Designing a minibinder against protein-export protein SecB

The target is protein-export protein SecB from Alphaproteobacteria.

Target sequence: MADESTSNPAAGDQGADAQGTDTGFTIHTQYIKDLSVENPNAPHVFMEMKEAPAVTVNLDVTASRLQENTYEVSLHANVKATVQDKSAFVIELTYGGVVTVEGEVPGEKRETLLLIEAPRYLFPTARNIIGGATRDAGYPPLLINPVDFAKLYREQKAAWQKQQAEQAQQSSDGGADA

Starting binder, the first template: GEKMRVTVTQDKDGNFTVEIKANSPKFADYVVEVEAHKAKDGKRVLVSIFDPNGDIVELRRVRNLPKGSKVTVEV

All structures and binding effects described here come from computation, not from measurement.

Trial 1. The binder receives two edits, L to T at position 59 and V to H at position 62. Its L59, in strand 5, pairs backbones with target A63 and packs against A63, E111, L114 and L115, while its V62 only grazes target D60. The variant is predicted to bind far less tightly than the template, which is kept. No reliable binding arrangement emerges. Small, polar threonine may cover the target's leucines poorly, but either edit could be responsible.

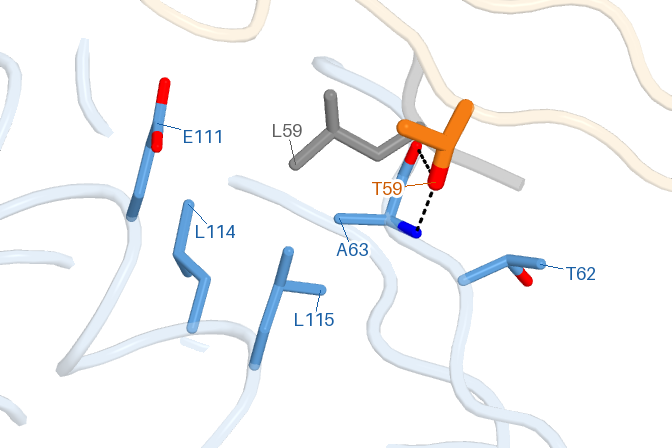
L to T at binder position 59 is shown with target A63, E111, L114 and L115, with the old side chain gray, the new one orange and target residues blue. Dashes in these pictures mark polar contacts in a single prediction; the description keeps to bonds found in a majority of the models.

Trial 2. The edit is I to A at position 56. This binder loop residue makes a backbone hydrogen bond to target Y71 and rests against Y71, R110, E111 and L114. After the edit, the binder is expected to bind much more loosely, and the template stays. The model cannot place the variant with confidence. Alanine retains the backbone groups, so the probable cause is the loss of nonpolar bulk against the tyrosine and the neighboring helix.

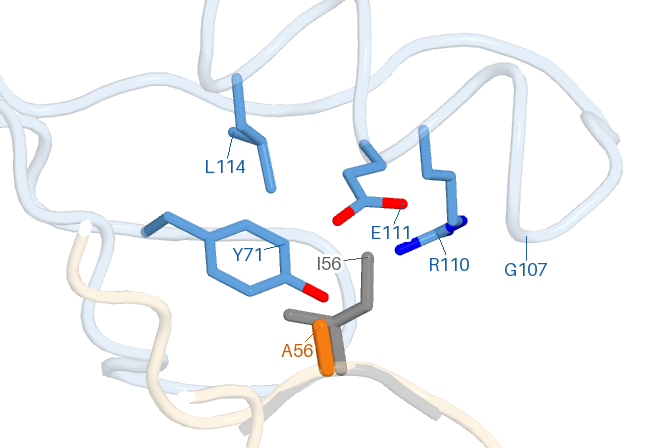
I to A at position 56 is overlaid on the template complex, near target Y71, R110, E111 and L114.

Trial 3. The edit is L to F at position 59, where the binder's leucine lies against target A63, E111, L114 and L115. Predicted affinity falls sharply, and the edit is dropped. The variant has no dependable pose. Phenylalanine is also hydrophobic, which suggests that shape matters here: a rigid ring may not fit where leucine does.

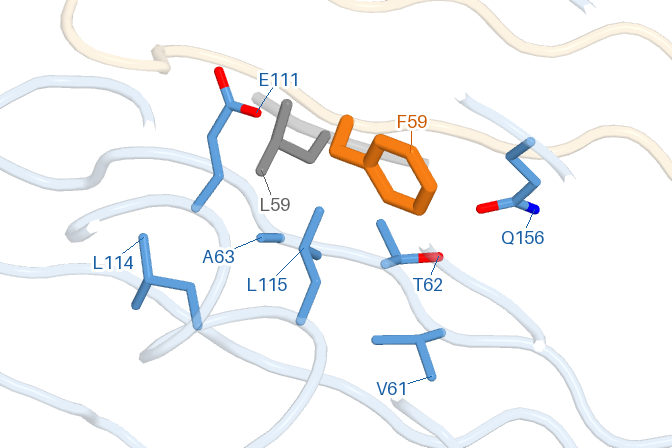
L to F at position 59 is shown with target A63, E111, L114 and L115.

Trial 4. The edit is D to S at position 55, a binder loop residue that scarcely contacts target R65. Incorporating it is expected to reduce affinity greatly, so the template stands. Serine makes equally little contact. Elsewhere, binder R60 gains a hydrogen bond to target T62, and binder L46 loses its packing against target Q156. These small shifts do not explain so large a loss.

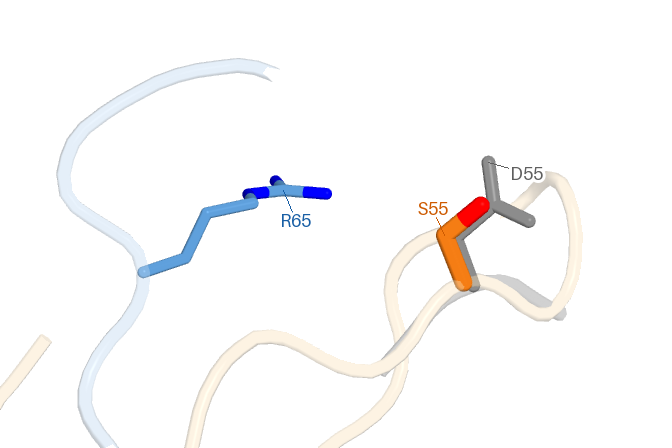
D to S at position 55 is shown near target R65, with the template overlaid on the variant's pose.

Trial 5. The edits are E to A at position 35 and D to N at position 51. Binder E35, in strand 3, makes a backbone hydrogen bond to target Q156, packs against K157 and W160, and forms a salt bridge with K157. Binder D51, in a loop, forms a salt bridge with target R65. The modelled complex is much weaker than the template's, and neither edit is retained. Its geometry is uncertain. Reduced packing on W160 or the loss of charge pairing could contribute, but the trial cannot separate them.

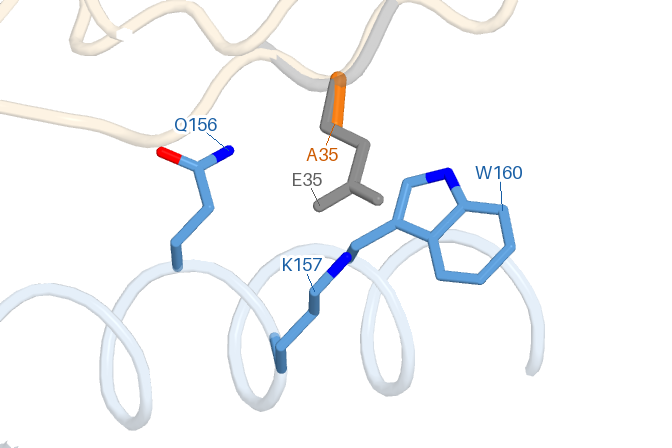
E to A at position 35 is overlaid on the template complex, near target Q156, K157 and W160.

Trial 6. The edit is V to L at position 57. The binder's valine pairs backbones with target R65 and also packs against it. After this edit, predicted binding is far looser, and the template is unchanged. No convincing pose is found. Valine branches close to the backbone and favors strand geometry, so the longer leucine may disturb the pairing.

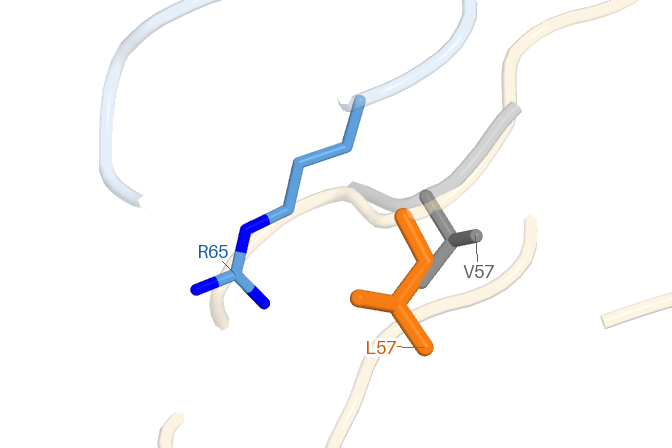
V to L at position 57 is shown beside target R65.

Trial 7. The edit is H to R at position 37, in strand 3. The binder's histidine hydrogen-bonds to target Q156 and packs against Q156 and A159. The binder's computed affinity drops steeply, so histidine stays. The new contacts cannot be assigned reliably. A compact polar ring may sit against this helix in a way that a long, flexible, charged chain cannot.

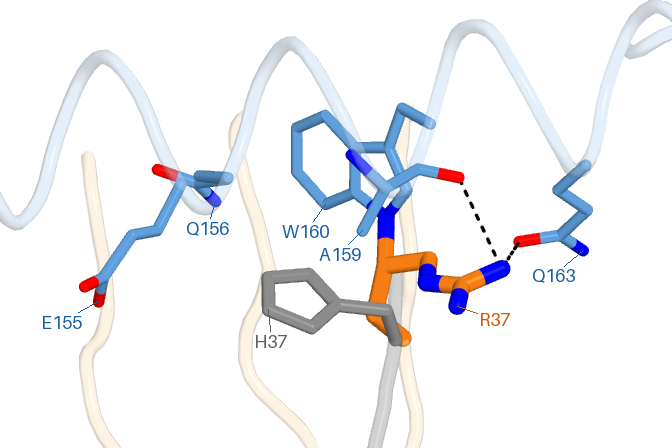
H to R at position 37 is shown with target E155, Q156, A159 and W160.

Trial 8. The edits are L to A at position 59 and V to F at position 62. Binder L59 contacts target A63, E111, L114 and L115, and binder V62 hardly reaches target D60. Incorporating the pair is predicted to cut affinity severely, and both are discarded. The variant lacks a well-defined pose. Alanine would leave much of the leucine's space empty, although the added ring at position 62 may also interfere.

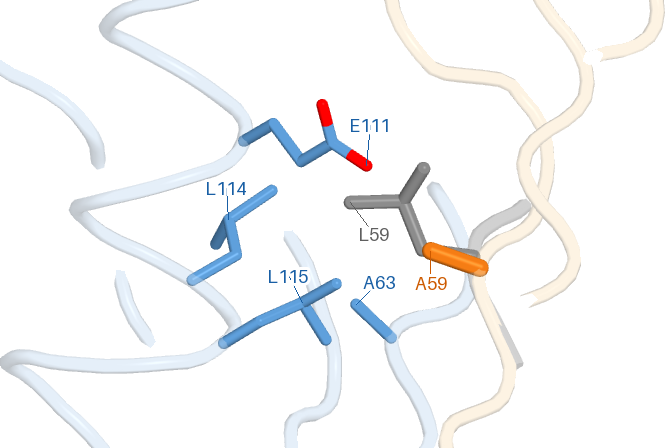
L to A at position 59 is shown with target A63, E111, L114 and L115.

Trial 9. The edits are E to Q at position 35 and E to D at position 58. Binder E35 touches target Q156, K157 and W160, while binder E58, in strand 5, packs against target S64 and hydrogen-bonds to it. This variant is expected to bind much less tightly than the template, which remains. Its placement is unresolved. Aspartate may be too short to reach S64, and glutamine gives up the charge pairing with K157, but neither effect is isolated.

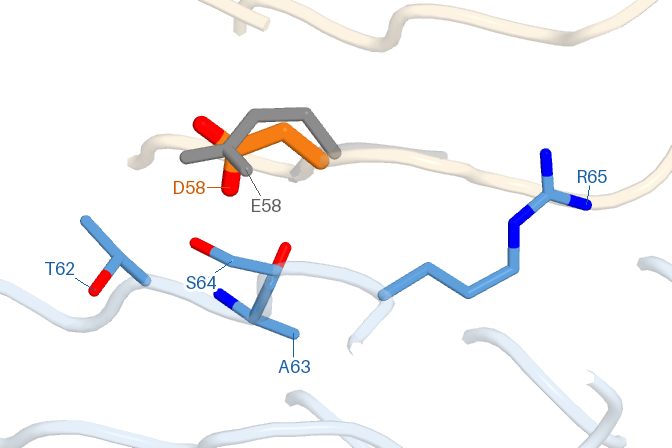
E to D at position 58 is overlaid on the template complex, near target A63, S64 and R65.

Trial 10. The edits are D to Q at position 55 and V to F at position 62. These binder residues only brush target R65 and D60, respectively. After the two edits, the binder is predicted to bind far more weakly, and neither is carried forward. No trustworthy pose results, and the sparse original contacts offer no explanation. Together with trial 4, this hints that D55 matters in some indirect way.

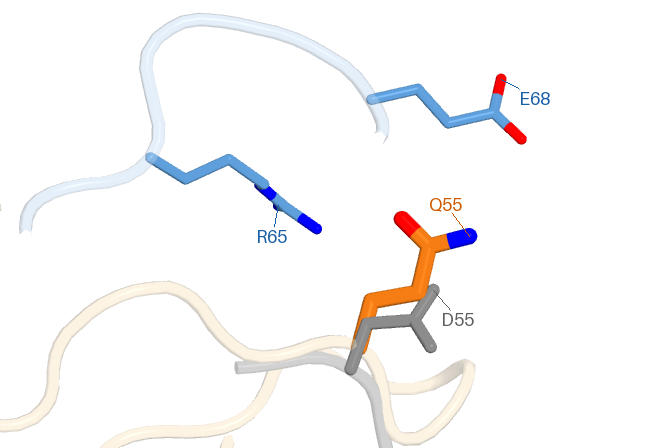
D to Q at position 55 is overlaid on the template complex, near target R65 and E68.

Trial 11. The edits are E to Y at position 35 and V to T at position 57. Binder E35 has its salt bridge to target K157 and contacts with Q156 and W160, and binder V57 pairs with target R65. Predicted affinity falls, and the template is kept. Y35 preserves the backbone hydrogen bond to Q156, packs against Q156 and W160, and replaces the salt bridge with a hydrogen bond to K157. T57 keeps the valine's contacts. With so much conserved, the cause of the decline is unclear.

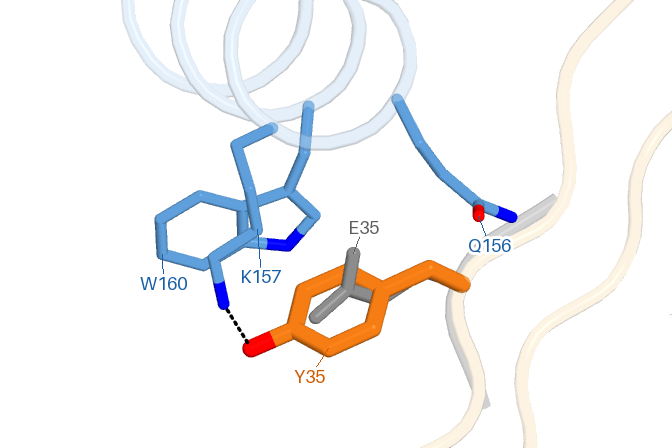
E to Y at position 35 is shown with target Q156, K157 and W160.

Trial 12. The edits are D to N at position 51 and E to K at position 58. Binder D51 pairs its charge with target R65, and binder E58 hydrogen-bonds to target S64. Incorporating both is expected to lower affinity greatly, so they are set aside. The model settles on no clear pose. Removing two negative charges and adding a positive one near R65 plausibly makes the approach less favorable.

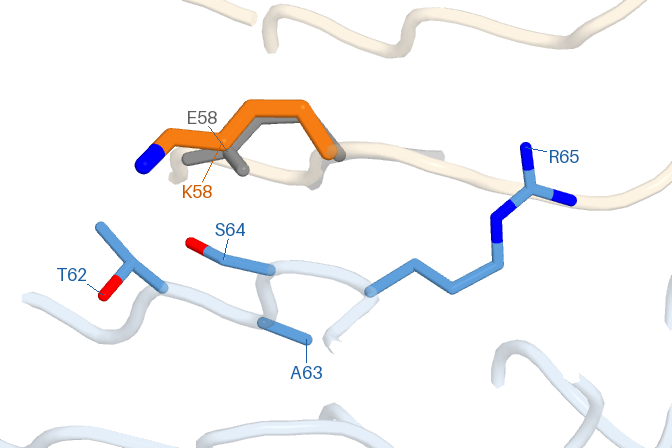
E to K at position 58 is overlaid on the template complex, near target A63, S64 and R65.

Trial 13. The edits are I to G at position 56 and L to I at position 59. Both binder residues pack against target E111 and L114, with I56 also reaching Y71 and R110, and L59 reaching A63 and L115. The predicted complex is far weaker than the template's, and the template stays. The pose is again uncertain. Given trial 2, removing the side chain at position 56 could suffice, so little can be concluded about isoleucine at position 59.

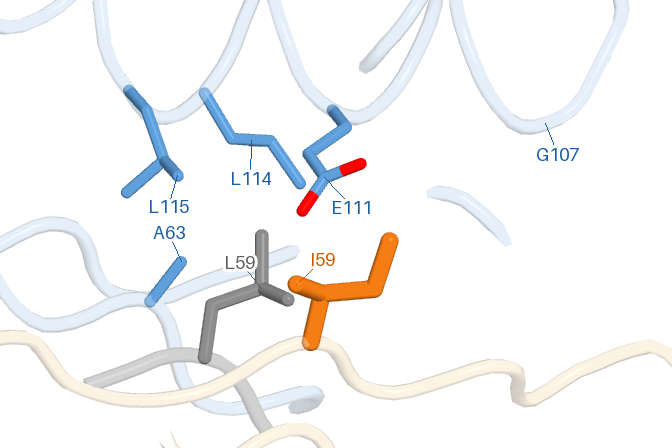
L to I at position 59 is overlaid on the template complex, near target A63, E111, L114 and L115.

Trial 14. The edit is R to K at position 61, in strand 5. The binder's arginine pairs backbones with target V61 and packs against L152. After the edit, computed binding is much looser, and lysine is not adopted. No firm pose is obtained. Since the positive charge is conserved, the difference may lie in how the side chain fits: lysine's compact charge may be harder to accommodate beside a nonpolar surface.

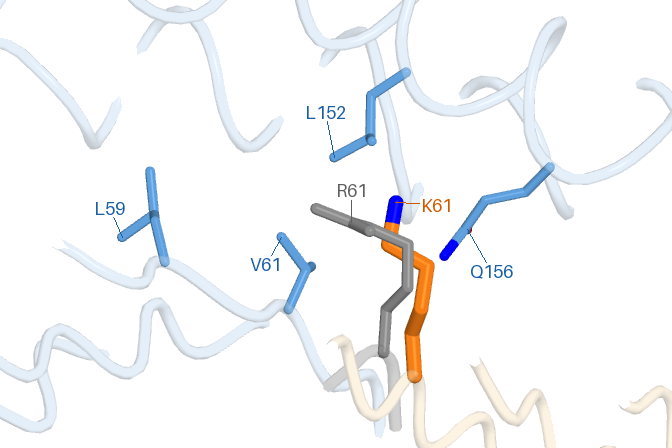
R to K at position 61 is shown with target L59, V61, L152 and Q156.

Trial 15. The edit is E to I at position 35, where the binder's glutamate bonds to target Q156 and K157 and lies against W160. The binder's predicted affinity rises, and this variant becomes the template. I35 packs against A159 and W160, giving up both the salt bridge and the backbone hydrogen bond. Binder H37 shifts its packing from target Q156 to E155, binder L59 loses contact with target E111, and binder E33 comes near the like-charged E111. A branched hydrophobic side chain that suits W160 and favors a strand apparently outweighs these costs.

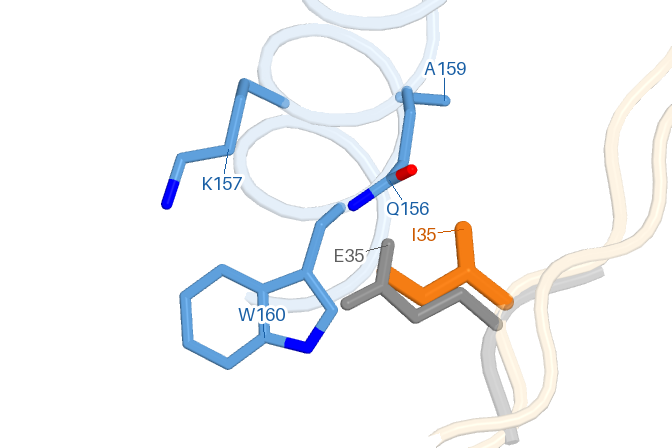
E to I at position 35 is shown with target Q156, K157, A159 and W160.

Trial 16. The edit is D to S at position 51, the binder loop residue that forms a salt bridge with target R65. Incorporating it is predicted to reduce affinity, so the template keeps D51 along with I35. Serine makes almost no contact with R65, and binder D55 takes over the salt bridge. The substitute pairing seems to compensate incompletely, suggesting that a negative charge is best placed at position 51.

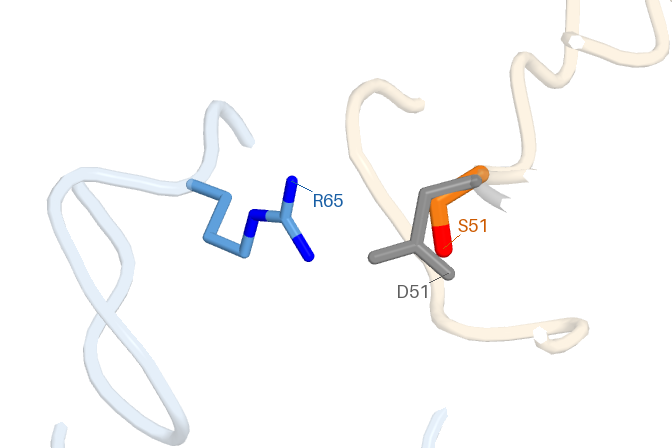
D to S at position 51 is shown beside target R65.

Trial 17. The edits are R to V at position 44 and R to D at position 60. Binder R44, in strand 4, packs against target L152 and forms a salt bridge with E155, while binder R60 rests on target T62. The variant is predicted to bind far less tightly than the template, and both arginines stay. V44 makes no lasting target contact, whereas the new aspartate still packs against T62. The lost contacts at position 44 may be responsible, as may a negative charge placed near the target's own D60.

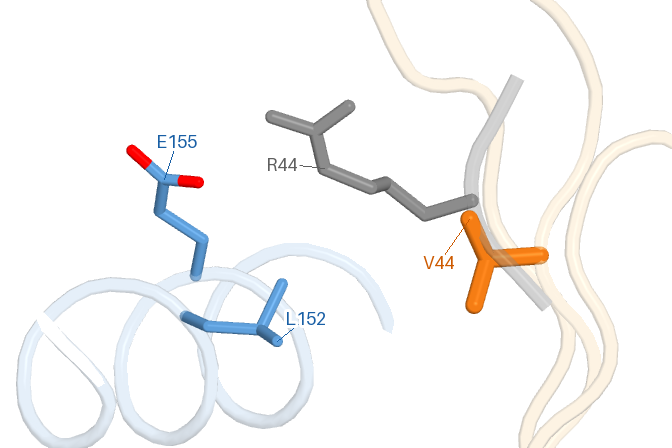
R to V at position 44 is shown with target L152 and E155.

Trial 18. The edits are R to M at position 61 and R to M at position 63. In the template, binder R61 pairs with target V61 and packs against L115 and L152, and binder R63, in a loop, makes a backbone hydrogen bond to target D60. After these edits, the binder is predicted to bind more tightly, and both enter the template. M61 keeps the earlier contacts and adds packing against target V61 and Y153. M63 keeps its hydrogen bond and gains backbone pairing with target L59.

Nearby, binder N64 makes a backbone hydrogen bond to target N58, and binder R60 forms a salt bridge with target D60. Binder L59 regains target E111, while binder L46 loses target L115. Uncharged methionine probably suits the hydrophobic patch, and longer strand pairing may also help, but neither edit can be credited alone.

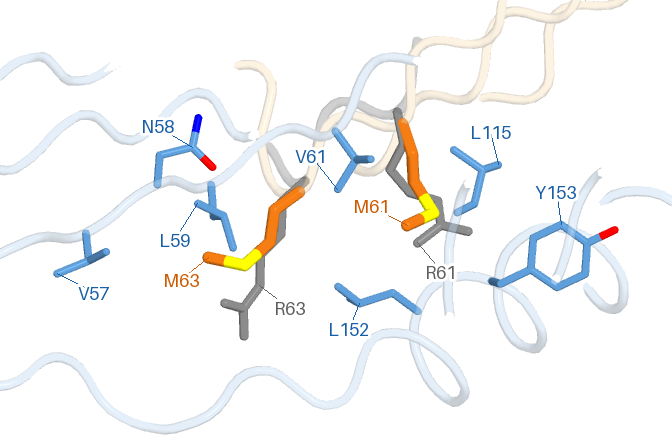
R to M at positions 61 and 63 is shown with target N58, L59, V61, L115, L152 and Y153.

The best design carries E to I at position 35 and R to M at positions 61 and 63. It is predicted to bind far more tightly than the starting binder, with a confidently modelled interface.

Final binder: GEKMRVTVTQDKDGNFTVEIKANSPKFADYVVEVIAHKAKDGKRVLVSIFDPNGDIVELRMVMNLPKGSKVTVEV

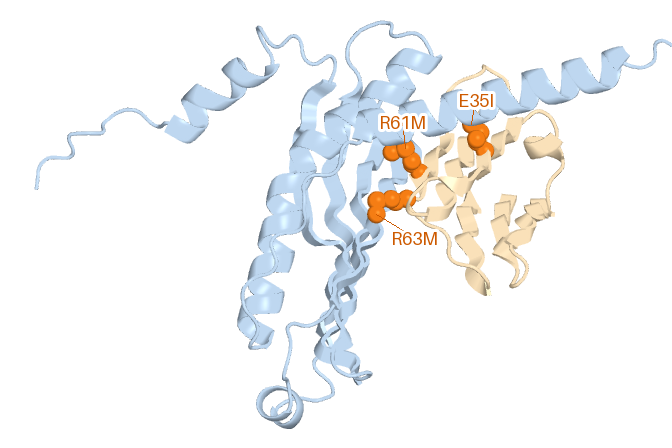
The final complex is shown with the target pale blue, the binder pale orange and the side chains that differ from the start as orange spheres.

The predictions favor a binder that lays a strand along the target's edge, with binder positions 57, 59, 61 and 63 pairing with target R65, A63, V61 and L59. They also favor well-fitted hydrophobic side chains: isoleucine at 56 against target Y71 and L114, leucine at 59 against L114 and L115, and isoleucine at 35 against W160. Methionine at 61, against L115, L152 and Y153, is favored in combination with methionine at 63.

Around this core, the predictions favor an acid at binder position 51 for target R65 and histidine at 37 for Q156. Glutamate at 58 for target S64, and arginines at 44 and 60 for target E155 and D60, are also worth keeping, although they are tested only in paired edits. The changes to avoid are shrinking position 56, placing an aromatic ring at 59, and using leucine at 57, arginine at 37 or lysine at 61. Binder D55 is best left alone despite its slight contact, and no variant that replaces V62 is favored.